# Fitting a nanobody to the Burkholderiales carbon starvation induced regulator

One arginine stands out at this site on the carbon starvation induced regulator from Burkholderiales. The starting nanobody's CDR3 rests against it, pairs with its charge and offers it a backbone hydrogen bond, while CDR1 and CDR2 cover the neighbouring helical surface.

Target sequence, possibly one domain of the protein: MANDTSSSAASLTTLAFRRLRADIISGDLRPGERLRIQVLVERYGIGATAIRESLSRLSSDGLVEFQEQRGFCVAPVSREELLDLTKTRIALEGMALRLAMENGSLEWESKVVSNFHRLSKTPLPTSPELFAEWFGAHSVFHESLLEGCESPTLLHLCRLLREKLARYHNLSVRNTTIENRDAMTEHKKLMEAVVARDAEMGQRLVAEHFSKSAQLVLVEFDKAFPSKAGKPGTRAEVAG

Starting nanobody: EVQLVESGGGLVQAGGSLRLSCVASGINSKLDWMAWYRQPPGNERDWVATIIDNIAIYADSVKGRFTVSRDNAKNTLYLQMNSLEPEDTATYYCWDLARDIWGQGTLVTVSS

The predicted pose of the binder on its target:
């Protein structure tokens, strides 16, 4: 099953798309940053046509915006979008999880358990160096939970939401990517509910898990991107 | 303009119950993402409960004893607190996460 992403003869546009996407999600291309074609040509060493086509693709995913008379820019971030993405993710992943538990095979179930085990053995992201490994294992676990749903469209949408929310995480807590121990307990309970095929419990646990994660990110986001709503003094923090 | 006002705090004996209210004024839309926090004397604010749409989540220390609910027709968030313990003594705040608005707090004192 090799080559889903490498089968096309239009490899330069695909390469530009992947590099731009990665830089946007990591925050190396900052929210609101103007994306001038010639600057990107120099940055990536890829021709202007491929860059422009890639920016159009990223715009349809909502990672890039086109502004009349200003051209392309990295999609902005906001408190409102973070909360909207979170609510949407809870709804869609809840639906996918219910379908996965209805449709999923024993082989799918075993994969979920295996991926939870790998996540449980992955060092907590107490430093930037450890974050990439943990984030990889974390992403694989969450993706495997949903794979039993047998809906490529739903899986695609859930992946898009996960990536957009990862951008918020990377912009907010990148240098302090410490996940507390309670998150592992949440992942274990979620895996157990999935194995038990308890759809109501699974949906509730997904909502709890993502809500707690969003509240943590929100506290750090407000520090990094102060808004007009700023209240004097110390804002209350969400403790894990 | 937009304000949150908590009420319902007071002195109660251990094992007792209280119901807190958080009334939102100046808001035309639903209270879809709301939280309760509390600040014990001399300590930082701790998360108590959150309600997102129809899903409520709770801190472990209050699960089973506290219930959050809301009445959108009255723009009011509630916190029903049962089986209160002296450790529940705190100033309780509501937070509208979507609008980033905090109330002024209501004091709950639980005596032994």
């Amino acid at each position: 099953m090799a080559n889903d992403t490498s089968s096309s003869a239009a490899s330069l546009t695909t390469l530009a798309f992947r590099r731009l996407r990665a830089d946007i999600i990591s925050g190396d291309l900052r929210p609101g940053e103007r994306l001038r074609i010639q600057v990107l040509v120099e940055r990536y060493g890829i021709g202007a046509t491929a860059i422009r086509e890639s920016l159009s693709r990223l715009s349809s995913d909502g990672l890039v915006e086109f502004q009349e008379q200003r051209g392309f820019c990295v999609a902005p971030v906001s408190r409102e979008e973070l909360l909207d993405l979170t609510k949407t993710r809870i709804a869609l992943e809840g639906m996918a999880l219910r379908l996965a538990m209805e449709n999923g095979s024993l082989e799918w179930e075993s994969k979920v358990v295996s991926n939870f085990h790998r996540l449980s053995k992955t060092p907590l992201p107490t430093s930037p160096e450890l974050f990439a490994e943990w984030f990889g294992a974390h992403s694989v676990f969450h993706e495997s939970l949903l794979e039993g749903c047998e809906s490529p469209t739903l899986l695609h949408l859930c992946r898009l939401l996960r990536e957009k929310l990862a951008r918020y995480h990377n912009l907010s807590v990148r240098n302090t990517t410490i996940e507390n121990r309670d998150a592992m307990t949440e992942h274990k309970k979620l895996m157990e509910a999935v194995v038990a095929r308890d759809a109501e419990m699974g949906q509730r646990l997904v909502a709890e898990h993502f809500s707690k994660s969003a509240q943590l990110v929100l506290v750090e986001f407000d520090k990094a991107f102060p808004s007009k709503a700023g209240k004097p003094g110390t804002r209350a923090e969400v403790a894990g | 303009e937009v304000q949150l006002v908590e009420s319902g705090g007071g002195l109660v004996q251990a094992g007792g119950s209280l119901r807190l209210s958080c009334v939102a004024s100046g808001i035309n839309s639903k209270l879809d993402w709301m939280a309760w926090y509390r600040q014990p004397p001399g300590n930082e604010r701790d998360w108590v409960a959150t309600i997102i749409d129809n899903i409520a989540i709770y801190a472990d220390s209050v699960k089973g004893r506290f219930t959050v609910s809301r009445d959108n027709a009255k723009n009011t968030l509630y916190l029903q607190m049962n089986s209160l313990e002296p450790e529940d003594t705190a100033t309780y705040y509501c937070w509208d996460l979507a609008r980033d608005i905090w109330g002024q707090g209501t004091l709950v004192t639980v005596s032994s």

All structures and binding outcomes here are predictions, with no measurements behind them. Numbering runs sequentially along each chain and follows no antibody scheme. Every substitution is in the nanobody, and each variant is compared with its parent, the best design so far.

## 1. Positions 57, 97 and 98

Valine in place of Ile57, methionine in place of Leu97 and proline in place of Ala98: predicted binding deteriorates versus the parent. Ile57, in CDR2, normally lies against target Glu208 and Ser211. In CDR3, Leu97 touches target Gln215 and Leu218 and hydrogen-bonds through its backbone to target Arg79, which Ala98 only grazes.

The variant cannot be placed reliably, so its contacts are unknown. Valine may be too short, or proline may distort the loop, but their effects cannot be separated. The parent stays.

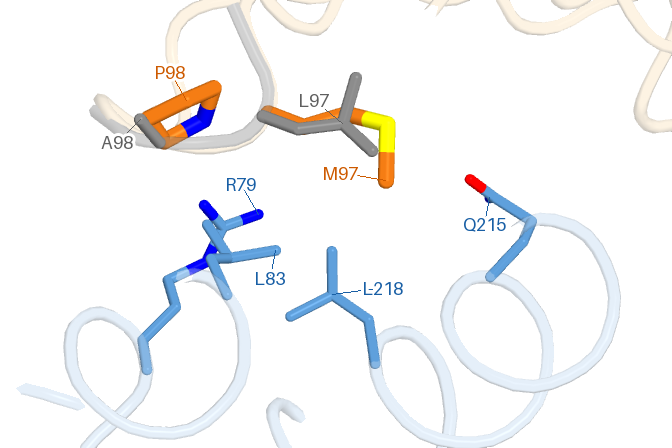
Methionine in place of Leu97 and proline in place of Ala98, with old side chains gray, new ones orange, and target Arg79, Leu83, Gln215 and Leu218 blue. The close-ups each come from a single predicted structure, whose polar contacts are dashed; the text follows the consensus of the predictions, so the two can differ.

## 2. Positions 50 and 97

With arginine in place of Thr50 and phenylalanine in place of Leu97, interaction with the target is predicted to be strongly disfavoured. The parent's small Thr50, in CDR2, sits against target Gln215 and hydrogen-bonds to it, and Leu97 touches the same glutamine. Larger side chains could crowd this spot, though no dependable pose emerges to confirm it. Neither is kept.

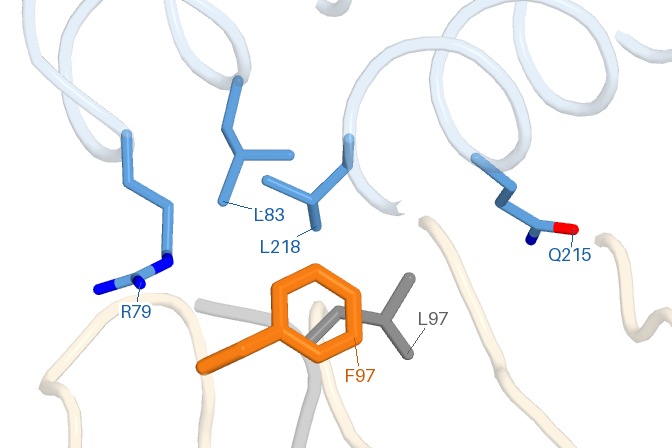
Phenylalanine in place of Leu97, with target Arg79, Leu83, Gln215 and Leu218.

## 3. Position 95

The predicted effect of glutamate in place of Trp95 is improved target engagement. This CDR3 position gives up hydrophobic contact with target Leu218 and forms a salt bridge with target Arg79. The nanobody also shifts: its Ile55 reaches target Glu208, its Asp60 pairs with target Lys212, and its Leu97 leaves target Gln215.

Charge pairing seems to suit this position better than a large ring, although the shift may contribute too. Glu95 is carried forward.

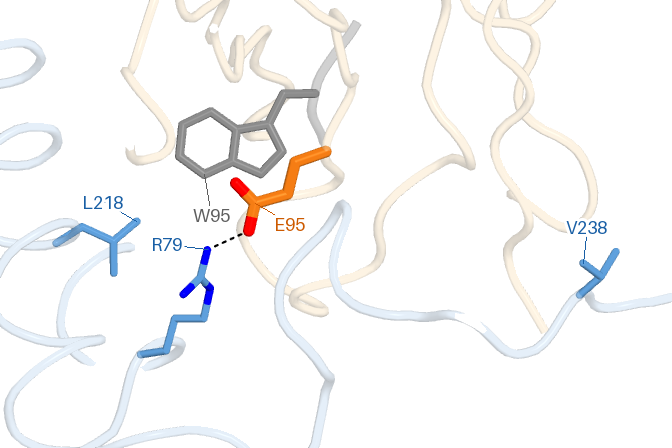
Glutamate in place of Trp95, with target Arg79, Leu218 and Val238.

## 4. Positions 95, 97 and 100

With aspartate in place of Glu95, arginine in place of Leu97 and glutamate in place of Asp100, modelled engagement is far worse than the parent's. The pose moves, and Asp95 has no stable partner, plausibly because it is too short to reach target Arg79. Arg97 gains a salt bridge to target Asp222 but brings positive charge close to Arg79, while Glu100 preserves the existing bridge to that arginine.

The new ion pair apparently cannot offset the disruption around Arg79. The parent stands.

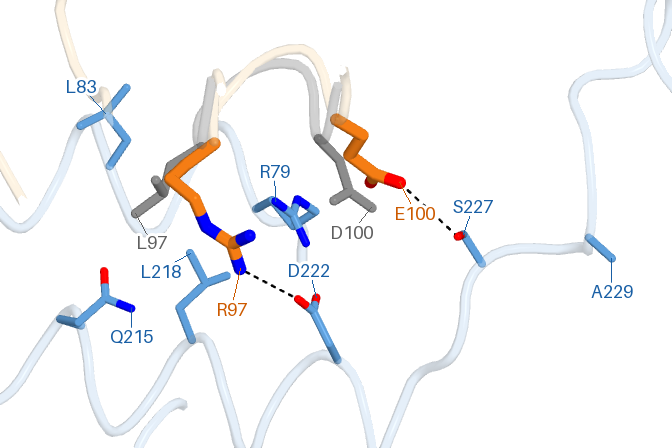
Glutamate in place of Asp100 and arginine in place of Leu97, with target Arg79, Leu218, Asp222 and Ser227.

## 5. Positions 33, 53 and 97

Once aspartate is introduced in place of Trp33, tyrosine in place of Asp53 and histidine in place of Leu97, the computed interaction weakens sharply. In the parent, CDR1's Trp33 covers target Leu83 and Thr86, CDR2's Asp53 pairs with target Lys87, and Leu97 meets target Leu218.

No trustworthy pose results. Removing hydrophobic surface and a salt bridge together is a likely cause, and all three substitutions are dropped.

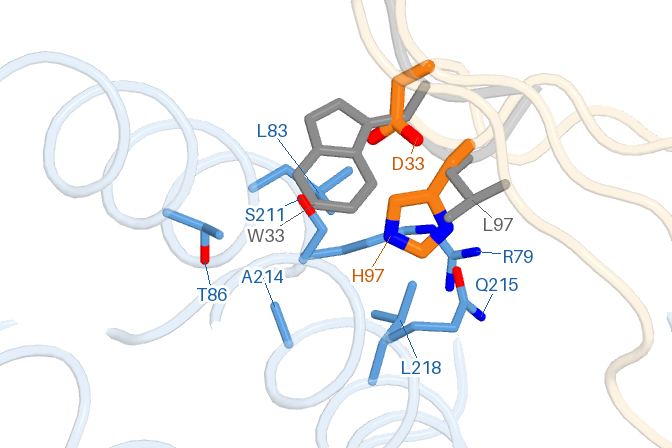
Aspartate in place of Trp33 and histidine in place of Leu97, laid onto the parent's pose, with target Leu83, Thr86 and Leu218.

## 6. Positions 50, 55 and 57

Given asparagine in place of Thr50, valine in place of Ile55 and lysine in place of Ile57, the nanobody is expected to become a much weaker binder. These CDR2 positions follow a target helix, with Ile55 at Ala207 and Glu208, Ile57 at Glu208, Ser211 and Lys212, and Thr50 at Gln215.

Lys57 could pair with target Glu208, but it would also face target Lys212. With the variant's position unresolved, that repulsion is only a guess. The parent is retained.

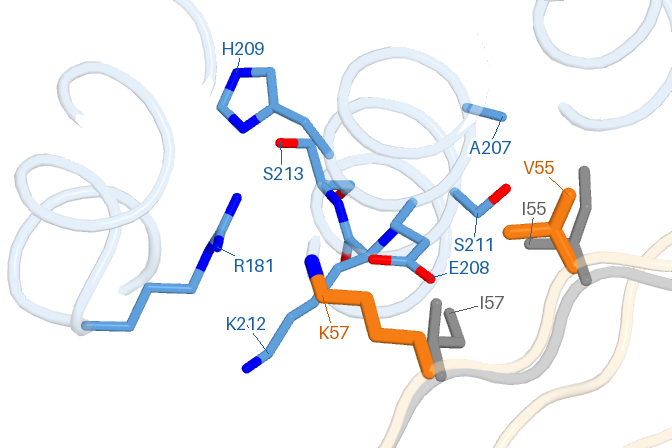
Valine in place of Ile55 and lysine in place of Ile57, laid onto the parent's pose, with target Ala207, Glu208, Ser211 and Lys212.

## 7. Position 53

Tryptophan in place of Asp53: predicted binding falls below the parent's. The ring lies against target Lys87 and Ala91 but cannot make aspartate's salt bridge to the lysine. The nanobody's framework Trp47 also loses touch with target Lys212. Extra surface appears a poor trade for charge pairing here, so Asp53 stays.

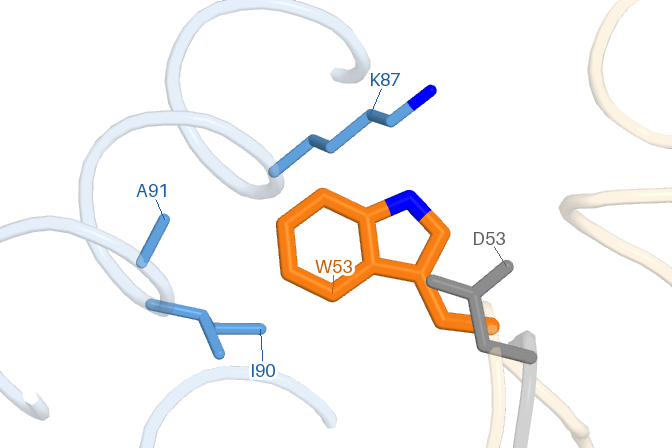
Tryptophan in place of Asp53, with target Lys87, Ile90 and Ala91.

## 8. Positions 56 and 97

With lysine in place of Ala56 and phenylalanine in place of Leu97, the interaction is predicted to be essentially unaffected. Ala56 only brushes target Glu208, and lysine finds no lasting partner. Phe97 keeps the backbone bond and the contact with target Leu218, and also leans on target Arg79 and Leu83.

Elsewhere, the nanobody's Trp33 trades target Thr86 for a hydrogen bond to Gln215, its Tyr37 meets target Val219, and its Glu95 nears the like-charged target Asp222. Gains and losses may cancel, and the parent stays. Tolerance of Phe97 here casts suspicion on Arg50 in variant 2, although the backgrounds differ.

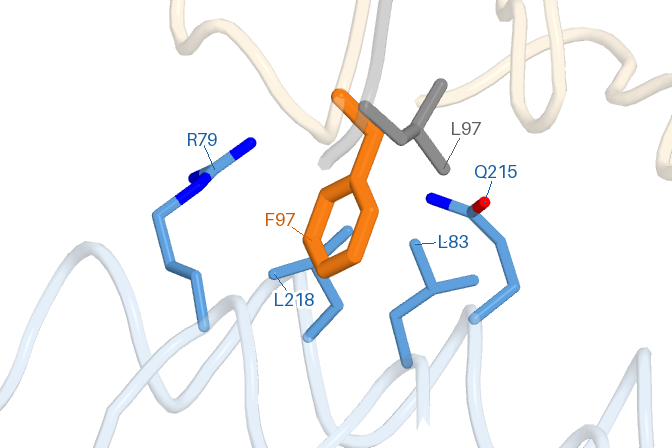
Phenylalanine in place of Leu97, beside target Arg79, Leu83, Gln215 and Leu218.

## 9. Position 53

The computed effect of tyrosine in place of Asp53 is reduced target engagement. Like tryptophan, tyrosine touches target Lys87 without pairing with its charge. The pose shifts, separating the nanobody's Trp33 from target Thr86 and its Trp47 from target Lys212. Both rings thus suggest that a small acid suits this position better, and Asp53 remains.

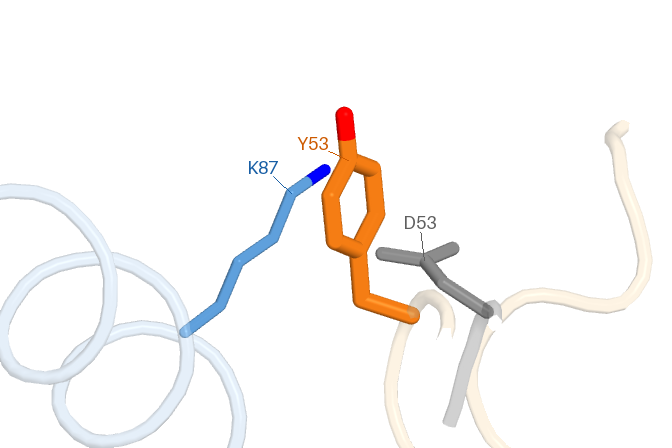
Tyrosine in place of Asp53, with target Lys87.

## 10. Positions 98 and 100

With lysine in place of Ala98 and asparagine in place of Asp100, the target is predicted to be engaged better than by the parent. Asp100 has a salt bridge to target Arg79 and a hydrogen bond to target Ser227, but lies near the negative target Asp222. Neutral Asn100 instead hydrogen-bonds to Arg79 and rests against it and target Ala229. Lys98 merely skims target Leu83.

Relief of repulsion is a reasonable explanation, though neither substitution is tested alone. Both are carried forward.

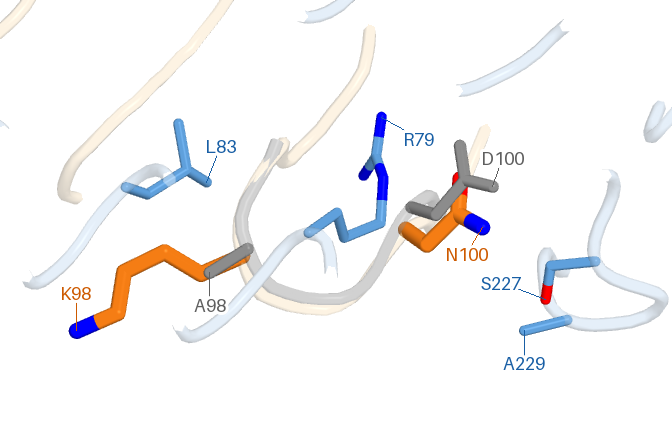
Asparagine in place of Asp100 and lysine in place of Ala98, with target Arg79, Leu83, Ser227 and Ala229.

## 11. Position 57

Once histidine is introduced in place of Ile57, the modelled interaction weakens greatly. In this parent, isoleucine nestles against target Ser211, Lys212 and Gln215, whereas the variant has no convincing pose. Polar residues such as lysine and glutamine still offer carbon chains to pack against, and a branched aliphatic group probably fits them better than a flat, polar ring. Ile57 stays.

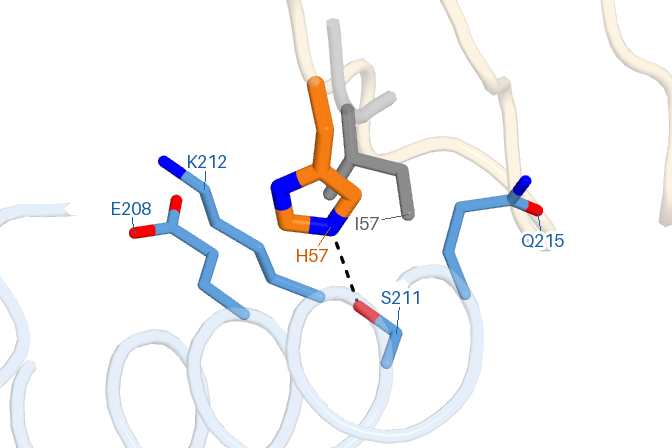
Histidine in place of Ile57, with target Glu208, Ser211, Lys212 and Gln215.

## 12. Positions 53 and 55

With tryptophan in place of Asp53 and threonine in place of Ile55, the nanobody becomes a weaker binder in the prediction. Thr55 keeps isoleucine's contacts with target Ala207 and Glu208. Asp53 hardly meets target Lys87 in this parent, but when Trp53 settles against that lysine, the nanobody's Asp32 loses its salt bridge to it.

Trp33 and Trp47 also part from target Thr86 and Leu216 respectively, while Lys98 gains target Glu80. A ring at 53 again seems to cost charge pairing with Lys87. The pair is discarded.

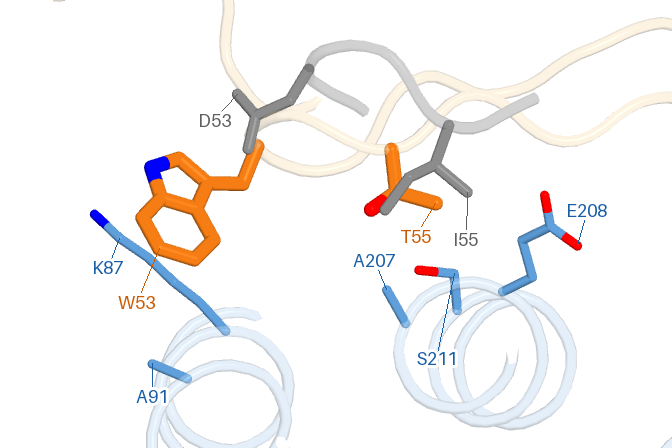
Threonine in place of Ile55 and tryptophan in place of Asp53, with target Lys87, Ala91, Ala207 and Glu208.

## 13. Positions 50, 57 and 98

Alanine in place of Thr50, tryptophan in place of Ile57 and phenylalanine in place of Lys98: computed binding deteriorates severely. Alanine cannot make threonine's hydrogen bond to target Gln215, and tryptophan may be too bulky beside target Ser211 and Lys212. Lys98 has little contact to lose. CDR2 is therefore the likelier source of trouble, but the pose is too uncertain to tell, and the parent stands.

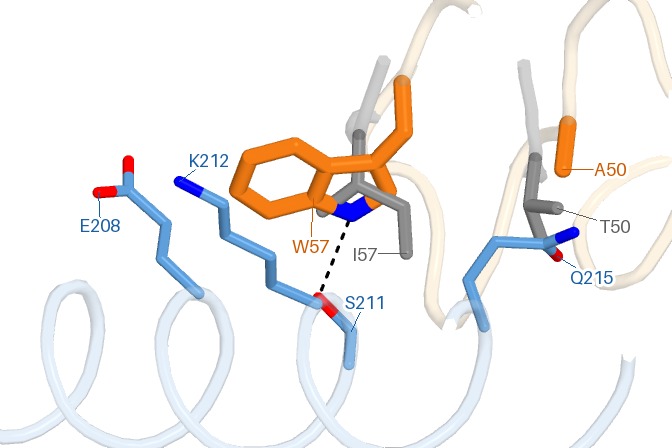
Tryptophan in place of Ile57 and alanine in place of Thr50, with target Glu208, Ser211, Lys212 and Gln215.

## 14. Position 57

With tyrosine in place of Ile57, interaction with the target is expected to be heavily disfavoured. As with histidine, no reliable arrangement replaces isoleucine's fit against target Ser211, Lys212 and Gln215. These single substitutions together suggest that this helix face accommodates rings poorly. Ile57 is kept.

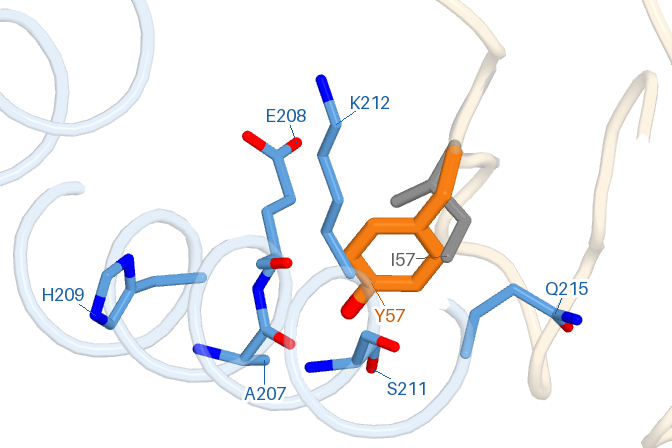
Tyrosine in place of Ile57, laid onto the parent's pose, with target Glu208, Ser211, Lys212 and Gln215.

## 15. Positions 55, 97 and 101

The predicted effect of threonine in place of Ile55, valine in place of Leu97 and leucine in place of Ile101 is improved engagement. Thr55 still meets target Ala207 and Glu208. The shorter Val97 releases target Leu218 but keeps target Leu83 and the backbone bond to Arg79. CDR3 position 101 moves from target Lys231 to Arg235.

In the framework, Arg45 gains target Pro232, Trp47 loses target Val219, and Lys63 no longer sits near the like-charged target Lys212. Better seating on the target loop may help, but the contacts single out no substitution. All three are kept.

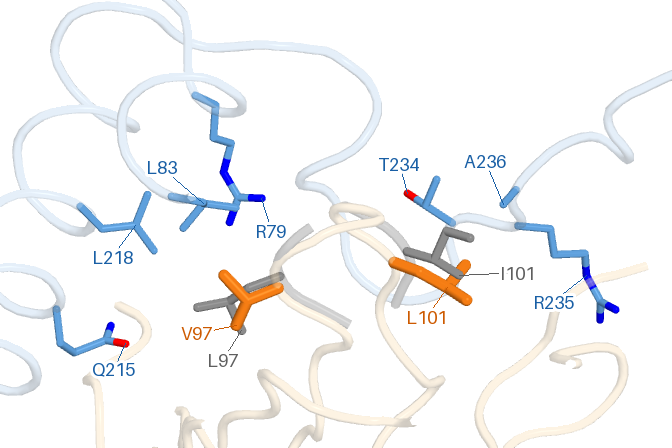
Valine in place of Leu97 and leucine in place of Ile101, with target Arg79, Leu83, Leu218 and Arg235.

## The resulting design and what the target wants

Variant 15 is the best overall: EVQLVESGGGLVQAGGSLRLSCVASGINSKLDWMAWYRQPPGNERDWVATIIDNTAIYADSVKGRFTVSRDNAKNTLYLQMNSLEPEDTATYYCEDVKRNLWGQGTLVTVSS

It differs from the start by Thr55, Glu95, Val97, Lys98, Asn100 and Leu101. Its predicted binding is far better, with moderate confidence in the modelled interface.

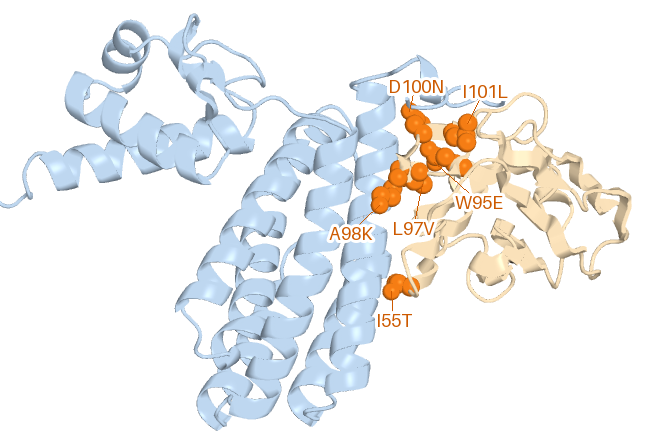
The whole final complex, with the target pale blue, the nanobody pale orange and side chains that differ from the start as orange spheres.

The predictions favour a CDR3 arranged around target Arg79, with glutamate at 95 for a salt bridge, a hydrophobic residue at 97 whose backbone bonds to the arginine, and neutral asparagine at 100, tested alongside Lys98. They also favour keeping the acidic Asp32 and Asp53 near target Lys87, and Trp33 over target Leu83 and Thr86.

Along the target helix from Ala207 to Gln215, the clearest preference is for isoleucine at 57. Thr50 supplies a hydrogen bond, though it is never varied alone, and position 55 accepts isoleucine or threonine. The framework extends the interface, with Tyr37 and Trp47 at target Gln215, and Arg45 and Trp102 on the target loop around Pro232.

The predictions argue against rings at 53 or 57. Less certainly, since the evidence comes from combined substitutions, they also discourage shortening Glu95, replacing Trp33 or Thr50, and bringing like charges close to target Arg79 or Asp222.